The target is a bacterial KOW domain-containing protein, possibly just one domain of it, with this sequence: MSSKIQIGDHVKIHLGSKHGDKAGWYEGKVIKIDPYSKHRSFYWVELDESAQTILNIKQISVFNPKNIEKIEE

The site lies largely on the target's strands, which carry the aromatic Y36, F42 and W44 along with L15 and the stretch from Q59 to V62. Loops add K18, H19, I57, F63, N64, K66 and N67, and a helix supplies L55.

The binder is a 122-residue nanobody, numbered sequentially and not by an antibody scheme, that starts as: EVQLLESGGGEVQPGGSLRLSCAASGFTSDLPLMSWYRQAPGKQREWVSVISITGFKYYAESVKGRFTISRDNAKNTLYLQMSSLRAEDTAVYYCTSDKSGGVFIPNNADYWGQGTLVTVKP

In silico complex, binder last:
Amino acid sequence: MSSKIQIGDHVKIHLGSKHGDKAGWYEGKVIKIDPYSKHRSFYWVELDESAQTILNIKQISVFNPKNIEKIEE
Amino acid sequence: EVQLLESGGGEVQPGGSLRLSCAASGFTSDLPLMSWYRQAPGKQREWVSVISITGFKYYAESVKGRFTISRDNAKNTLYLQMSSLRAEDTAVYYCTSDKSGGVFIPNNADYWGQGTLVTVKP
Repeated sequence: MSSKIQIGDHVKIHLGSKHGDKAGWYEGKVIKIDPYSKHRSFYWVELDESAQTILNIKQISVFNPKNIEKIEE
Repeated sequence: EVQLLESGGGEVQPGGSLRLSCAASGFTSDLPLMSWYRQAPGKQREWVSVISITGFKYYAESVKGRFTISRDNAKNTLYLQMSSLRAEDTAVYYCTSDKSGGVFIPNNADYWGQGTLVTVKP
């Protein structure tokens, strides 16, 4: 029972091992969704403050659905 | 293997305009994200702009309002229209792309071109 990610959702995003010491999960909020196909969208995520500091960027784009998950409250 | 070839660099006066192009080839699937980076002499490489295959665009604050990124998916070509150029825009400009399904972050693109030099005369 996974719900569809929507604008405003609190999410975690995954950077894989190719990102070295920055690999791991980071949290943010979905600010824009750009549909690509029936099963693929670009999710633009405004990162939380700690993630912004670590990654040195305010927003990130996630295309692979395995790299983004909704955080349930 | 993805190959990226930039062109269009050159010398220009302050306030002038220049259009960079990047031809992409050798890919086996769509290139979901393409970006421009630049590196000024003696400085770290910095991200300039990104465009998705669906046309979604994002810009570094230093170039917002002056640069326009675009792409022609039929020709597999990325563009950067630069205007109101300043001395601080002098740099080698790199075309980049990420592997299918990647996550965009600065200075971590998967494929890089050789670069094209833009010089804004003082």

All structures and outcomes here are computed, with each effect judged from a modelled interface and none measured in a laboratory. Each variant is compared with the reference, meaning the best design so far. At first that is the starting nanobody, which has no reliable placement on the target.

What happens with F56E in CDR2 and K99E in CDR3? Together they are predicted to weaken binding. An aromatic ring and a positive charge both give way to acids, but neither design docks convincingly, so contacts cannot explain the loss, and neither mutation can be singled out.

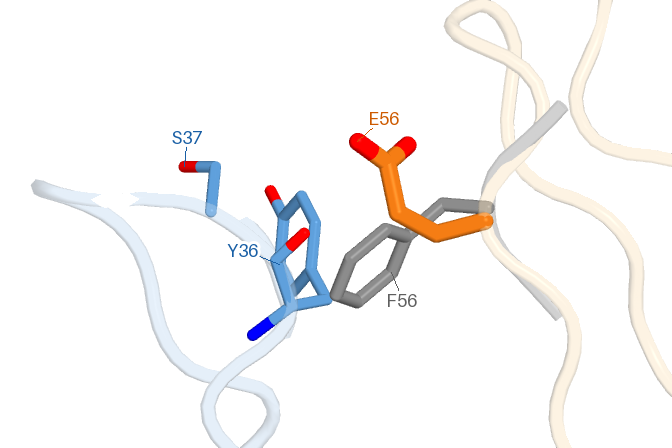
F56E near target Y36 and S37, with the old binder laid onto the new pose, the old side chain gray, the new one orange and target residues blue. Only one of the repeated predictions is pictured each time, with dashes for its possible hydrogen bonds; the description keeps to bonds found in a majority of the models.

How does P32A in CDR1 fare? Predicted binding is about the same. Alanine lifts proline's constraint on the backbone, yet the binder's position stays uncertain, and proline is kept.

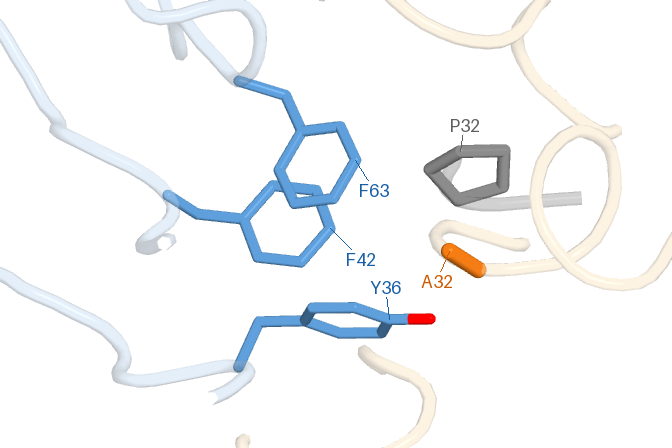
P32A with target Y36, F42 and F63.

What does Y58D in CDR2 do? The predicted effect is neutral. A small acid replaces a large aromatic side chain, with no dependable pose before or after, and the reference stays as it is.

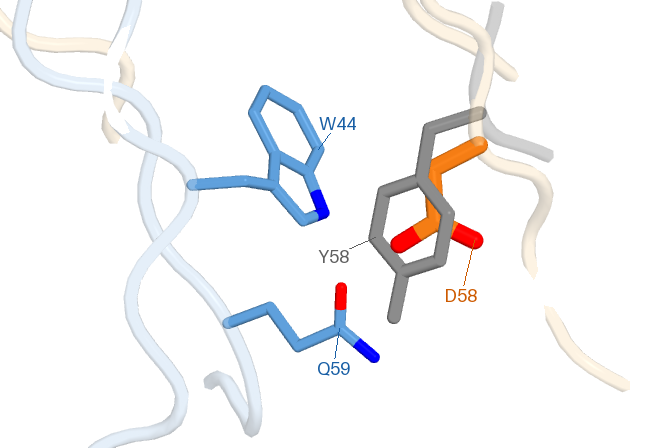
Y58D beside target W44 and Q59.

What follows from pairing S52W and T54S in CDR2? This variant is a poorer predicted binder. One mutation adds a bulky ring system and the other removes a methyl group. With no trustworthy contacts to compare, the cause remains open.

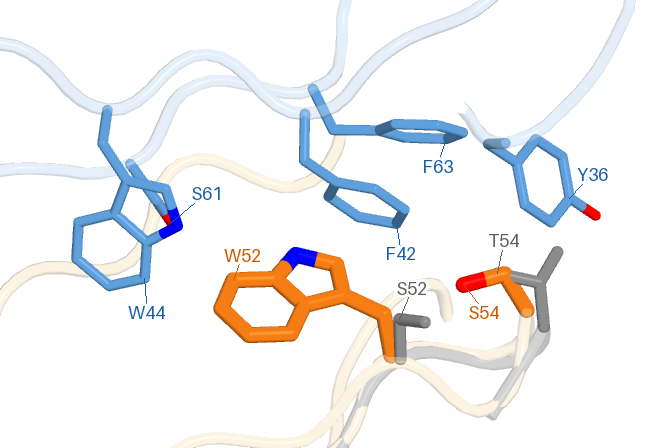
S52W and T54S with target Y36, F42, W44, S61 and F63, the old binder laid onto the new pose.

How does F56H in CDR2 compare? It leaves predicted binding essentially unchanged. Histidine keeps a flat ring while adding polarity, but the placement is still unresolved, and phenylalanine stays.

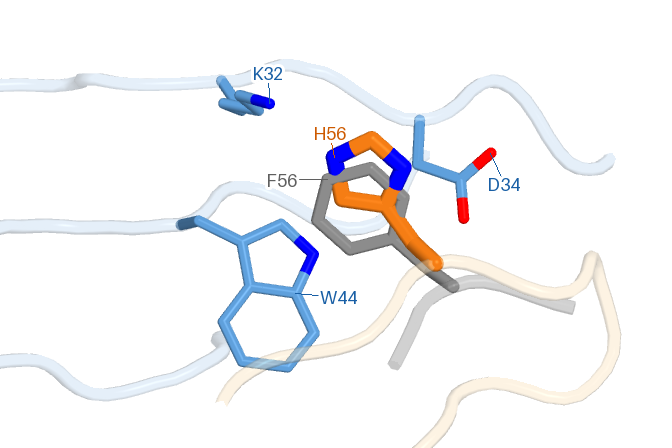
F56H near target K32, D34 and W44.

What is the effect of I105L in CDR3? The prediction hardly moves. These hydrophobic side chains differ only in branching, and neither gives a settled pose, so the starting design remains the reference.

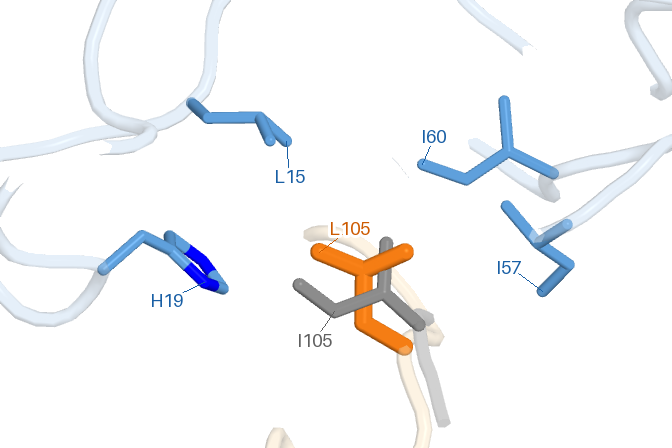
I105L with target L15, H19, I57 and I60.

What about S52Y in CDR2? This variant is predicted to bind about as well as the reference and is not kept. Tyrosine carries a hydroxyl on a much larger side chain than serine, but what either would touch here is unclear.

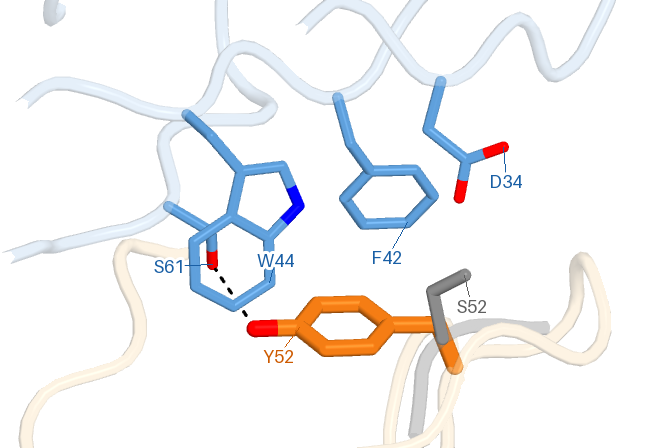
S52Y with target D34, F42, W44 and S61.

What results from L33F in CDR1 together with I105Y in CDR3? The pair is predicted to strengthen binding, and the variant becomes the reference. The nanobody now takes a well-defined position. Its F33 rests against target F42, S61 and F63, while its Y105 lies against target L15, H19, L55 and I57 and forms a hydrogen bond to the backbone of L55.

Phenylalanine plausibly suits the aromatic patch, and tyrosine can cover a mostly hydrophobic surface while offering a hydroxyl to the backbone. Because the mutations arrive together, neither earns the credit alone.

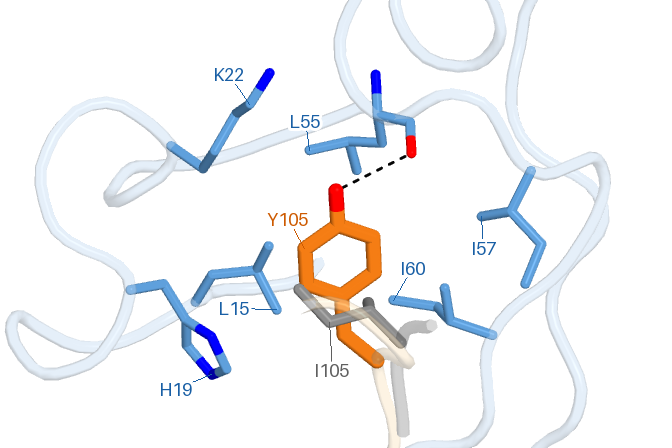
I105Y with target L15, H19, K22, L55, I57 and I60.

How do G101A and Y105S, both in CDR3, affect the design? Their predicted effect is negative. In the reference, binder G101 only grazes target F63 and N64, whereas Y105 covers the patch around target L55. The variant has no clear docking position. Serine is probably too short to replace tyrosine's packing and hydrogen bond, though the added methyl at position 101 may also contribute.

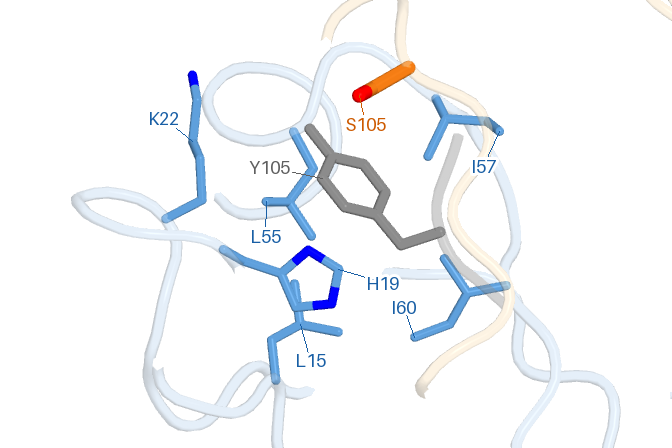
Y105S with target L15, H19, K22, L55, I57 and I60, the variant laid onto the earlier design's pose.

What does Y105R in CDR3 do on its own? It is predicted to weaken binding greatly. The pose in which tyrosine meets target L15, H19, L55 and I57 is no longer dependable. Arginine is long and can donate hydrogen bonds, but it lacks the aromatic ring, and its positive charge probably suits this largely nonpolar patch poorly, especially with target lysines nearby. Y105 stays.

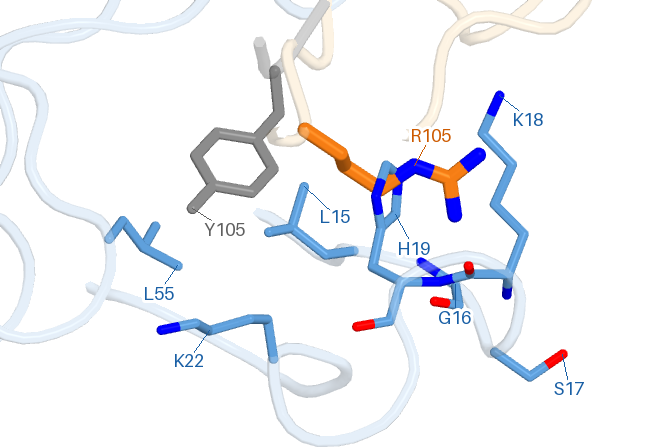
Y105R with target L15, K18, H19, K22 and L55, the variant laid onto the earlier design's pose.

How does S52T in CDR2 turn out? The variant is a better predicted binder and takes over as the reference, carrying L33F and I105Y with it. Serine contacts target F42, while threonine reaches both F42 and W44. The extra methyl group seems to improve the fit against these rings while keeping the hydroxyl. The earlier tyrosine and tryptophan at this position were tried before the pose was defined, so they say little about how much room is available.

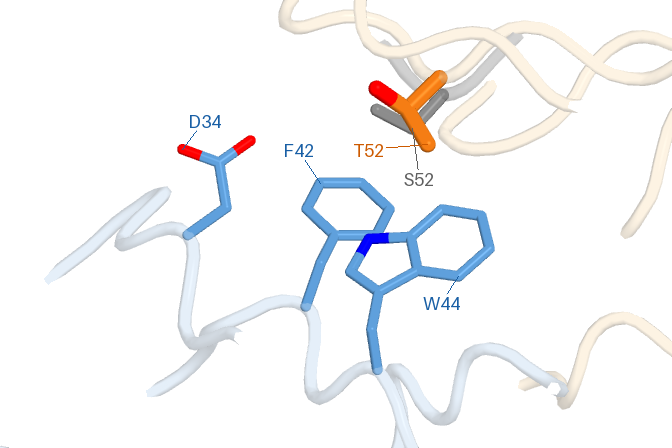
S52T beside target D34, F42 and W44.

What comes of G102Y and N108D in CDR3? The predicted effect is strongly negative. Beforehand, binder G102 brushes target F63 and N64, and binder N108 has no lasting contact with the target. Afterwards the nanobody cannot be placed reliably. A bulky ring might crowd the loop, or the new charge at position 108 might disturb it, but this variant cannot separate the two.

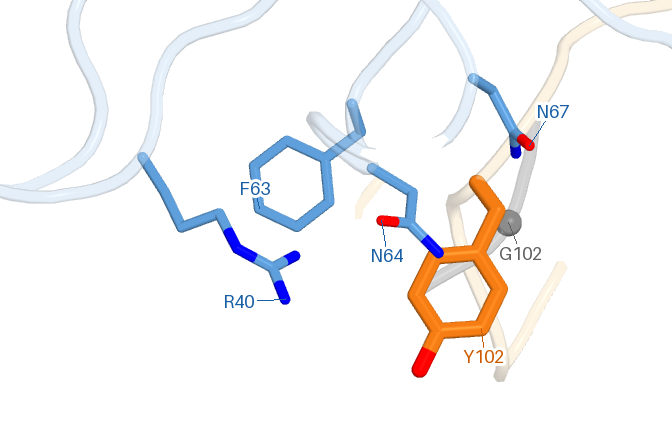
G102Y with target R40, F63, N64 and N67.

What happens with G102D alone in CDR3? It is predicted to strengthen binding greatly and joins the reference. Where glycine made only glancing contact, the backbone of D102 forms hydrogen bonds with the backbones of target F63 and N64. Its side chain also rests against N64 and hydrogen-bonds to it. Nearby, binder F104 gains contact with target W44, while binder V103 loses contact with target I60.

A short hydrogen-bond acceptor appears to suit this polar loop and to help align CDR3 along the target's backbone. Target K66 might also favor a negative charge, although no salt bridge to it is seen.

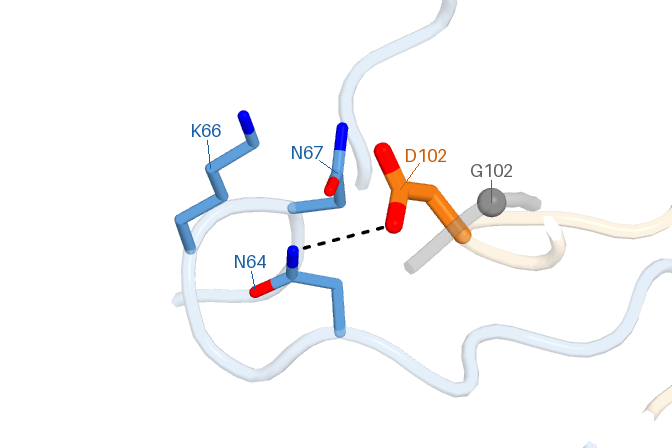
G102D with target N64, K66 and N67.

How does the neighboring mutation G101S fare? It gives a much poorer predicted binder. Glycine only skims target F63, whereas S101 makes hydrogen bonds through its backbone to target N64 and N67. Meanwhile, binder T52 loses its contact with target W44. The new bonds do not explain the decline. Perhaps glycine allows a loop shape that serine disturbs, shifting the wider interface, and G101 is retained.

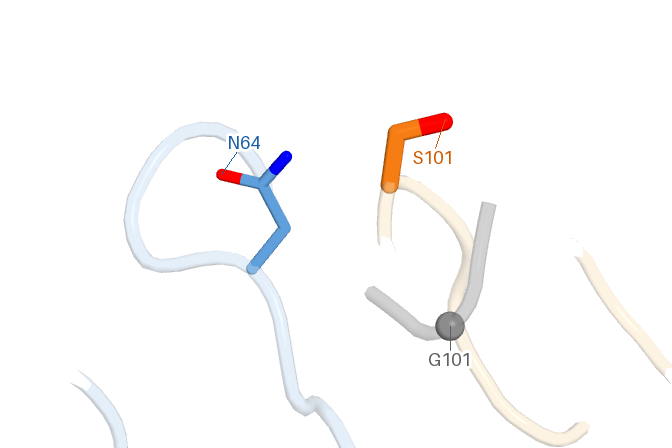
G101S near target N64, the old binder laid onto the new pose.

What is the effect of Y58V in CDR2 with S100L in CDR3? Binding is predicted to weaken sharply. Binder Y58 spans target W44, I57 and Q59, but valine reaches only W44. Binder S100 has no consistent partner, and leucine gains just a light touch on target R40 and F63. Binder D102 also loses its side-chain hydrogen bond and packing with target N64, and binder F104 parts from target W44. Losing tyrosine's reach is a plausible cause, but so is disruption of CDR3 by leucine, and neither mutation is kept.

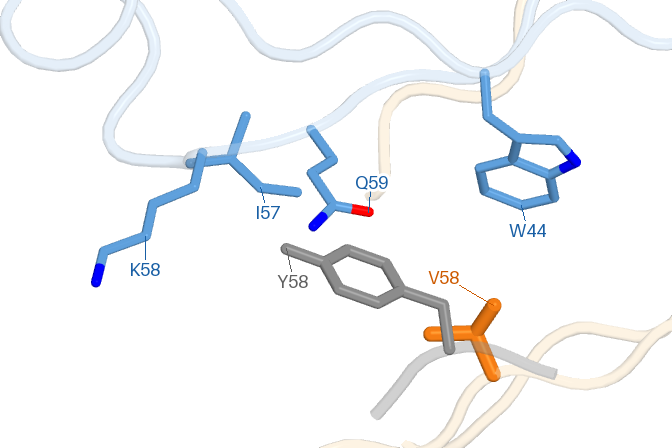
Y58V with target W44, I57, K58 and Q59.

What does F104I in CDR3 do? Its predicted effect is large and negative. Binder F104 lies against target W44 and I57 and pairs its backbone with that of target S61. Isoleucine touches W44 and S61 but lacks both the I57 contact and that hydrogen bond.

Elsewhere, binder T52 and T54 lose contact with target W44 and F42 respectively, and binder D102 loses its backbone bond to target N64. A new hydrogen bond from binder N108 to the backbone of target K18 does not make up the difference. Hydrophobicity alone seems insufficient here, and the flat ring probably helps seat both CDR2 and CDR3.

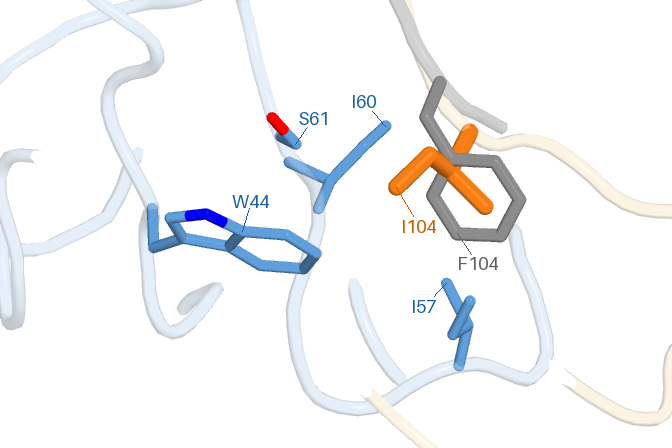
F104I with target W44, I57, I60 and S61.

The best design overall carries L33F, S52T, G102D and I105Y. It has a confidently modelled interface and is a far better predicted binder than the start. Its sequence is: EVQLLESGGGEVQPGGSLRLSCAASGFTSDLPFMSWYRQAPGKQREWVSVITITGFKYYAESVKGRFTISRDNAKNTLYLQMSSLRAEDTAVYYCTSDKSGDVFYPNNADYWGQGTLVTVKP

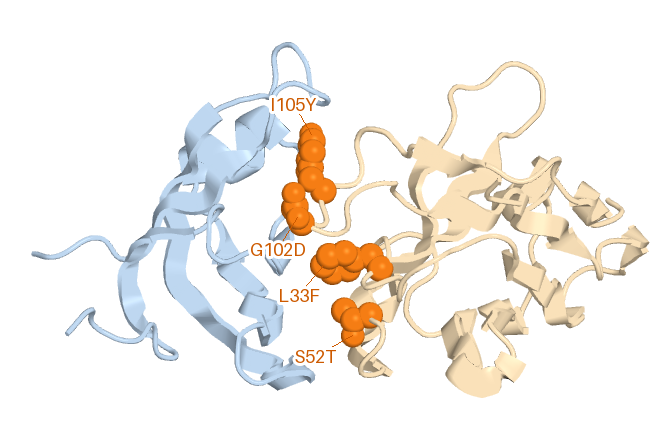
The whole final complex, with the target pale blue, the binder pale orange and the side chains that differ from the start as orange spheres.

Against this target, the predictions favor aromatic side chains over the hydrophobic surface: binder F33 against target F42 and F63, binder Y58 and F104 against target W44 and I57, and binder Y105 against target L15, H19, L55 and I57. Single mutations support the rings at 104 and 105, while the evidence for 33 and 58 rests on contacts and paired mutations. At binder position 52, threonine is favored over serine, apparently because it reaches both target F42 and W44.

The predictions also favor a CDR3 that pairs with the backbone of target S61, F63 and N64, with glycine at binder position 101 and aspartate at 102. Salt bridges from binder D98 and D110 to target K18 add to the modelled interface, though no variant tests them. The changes to avoid are arginine at binder position 105, isoleucine in place of the ring at 104 and serine at 101, where new local hydrogen bonds come with a much poorer prediction overall.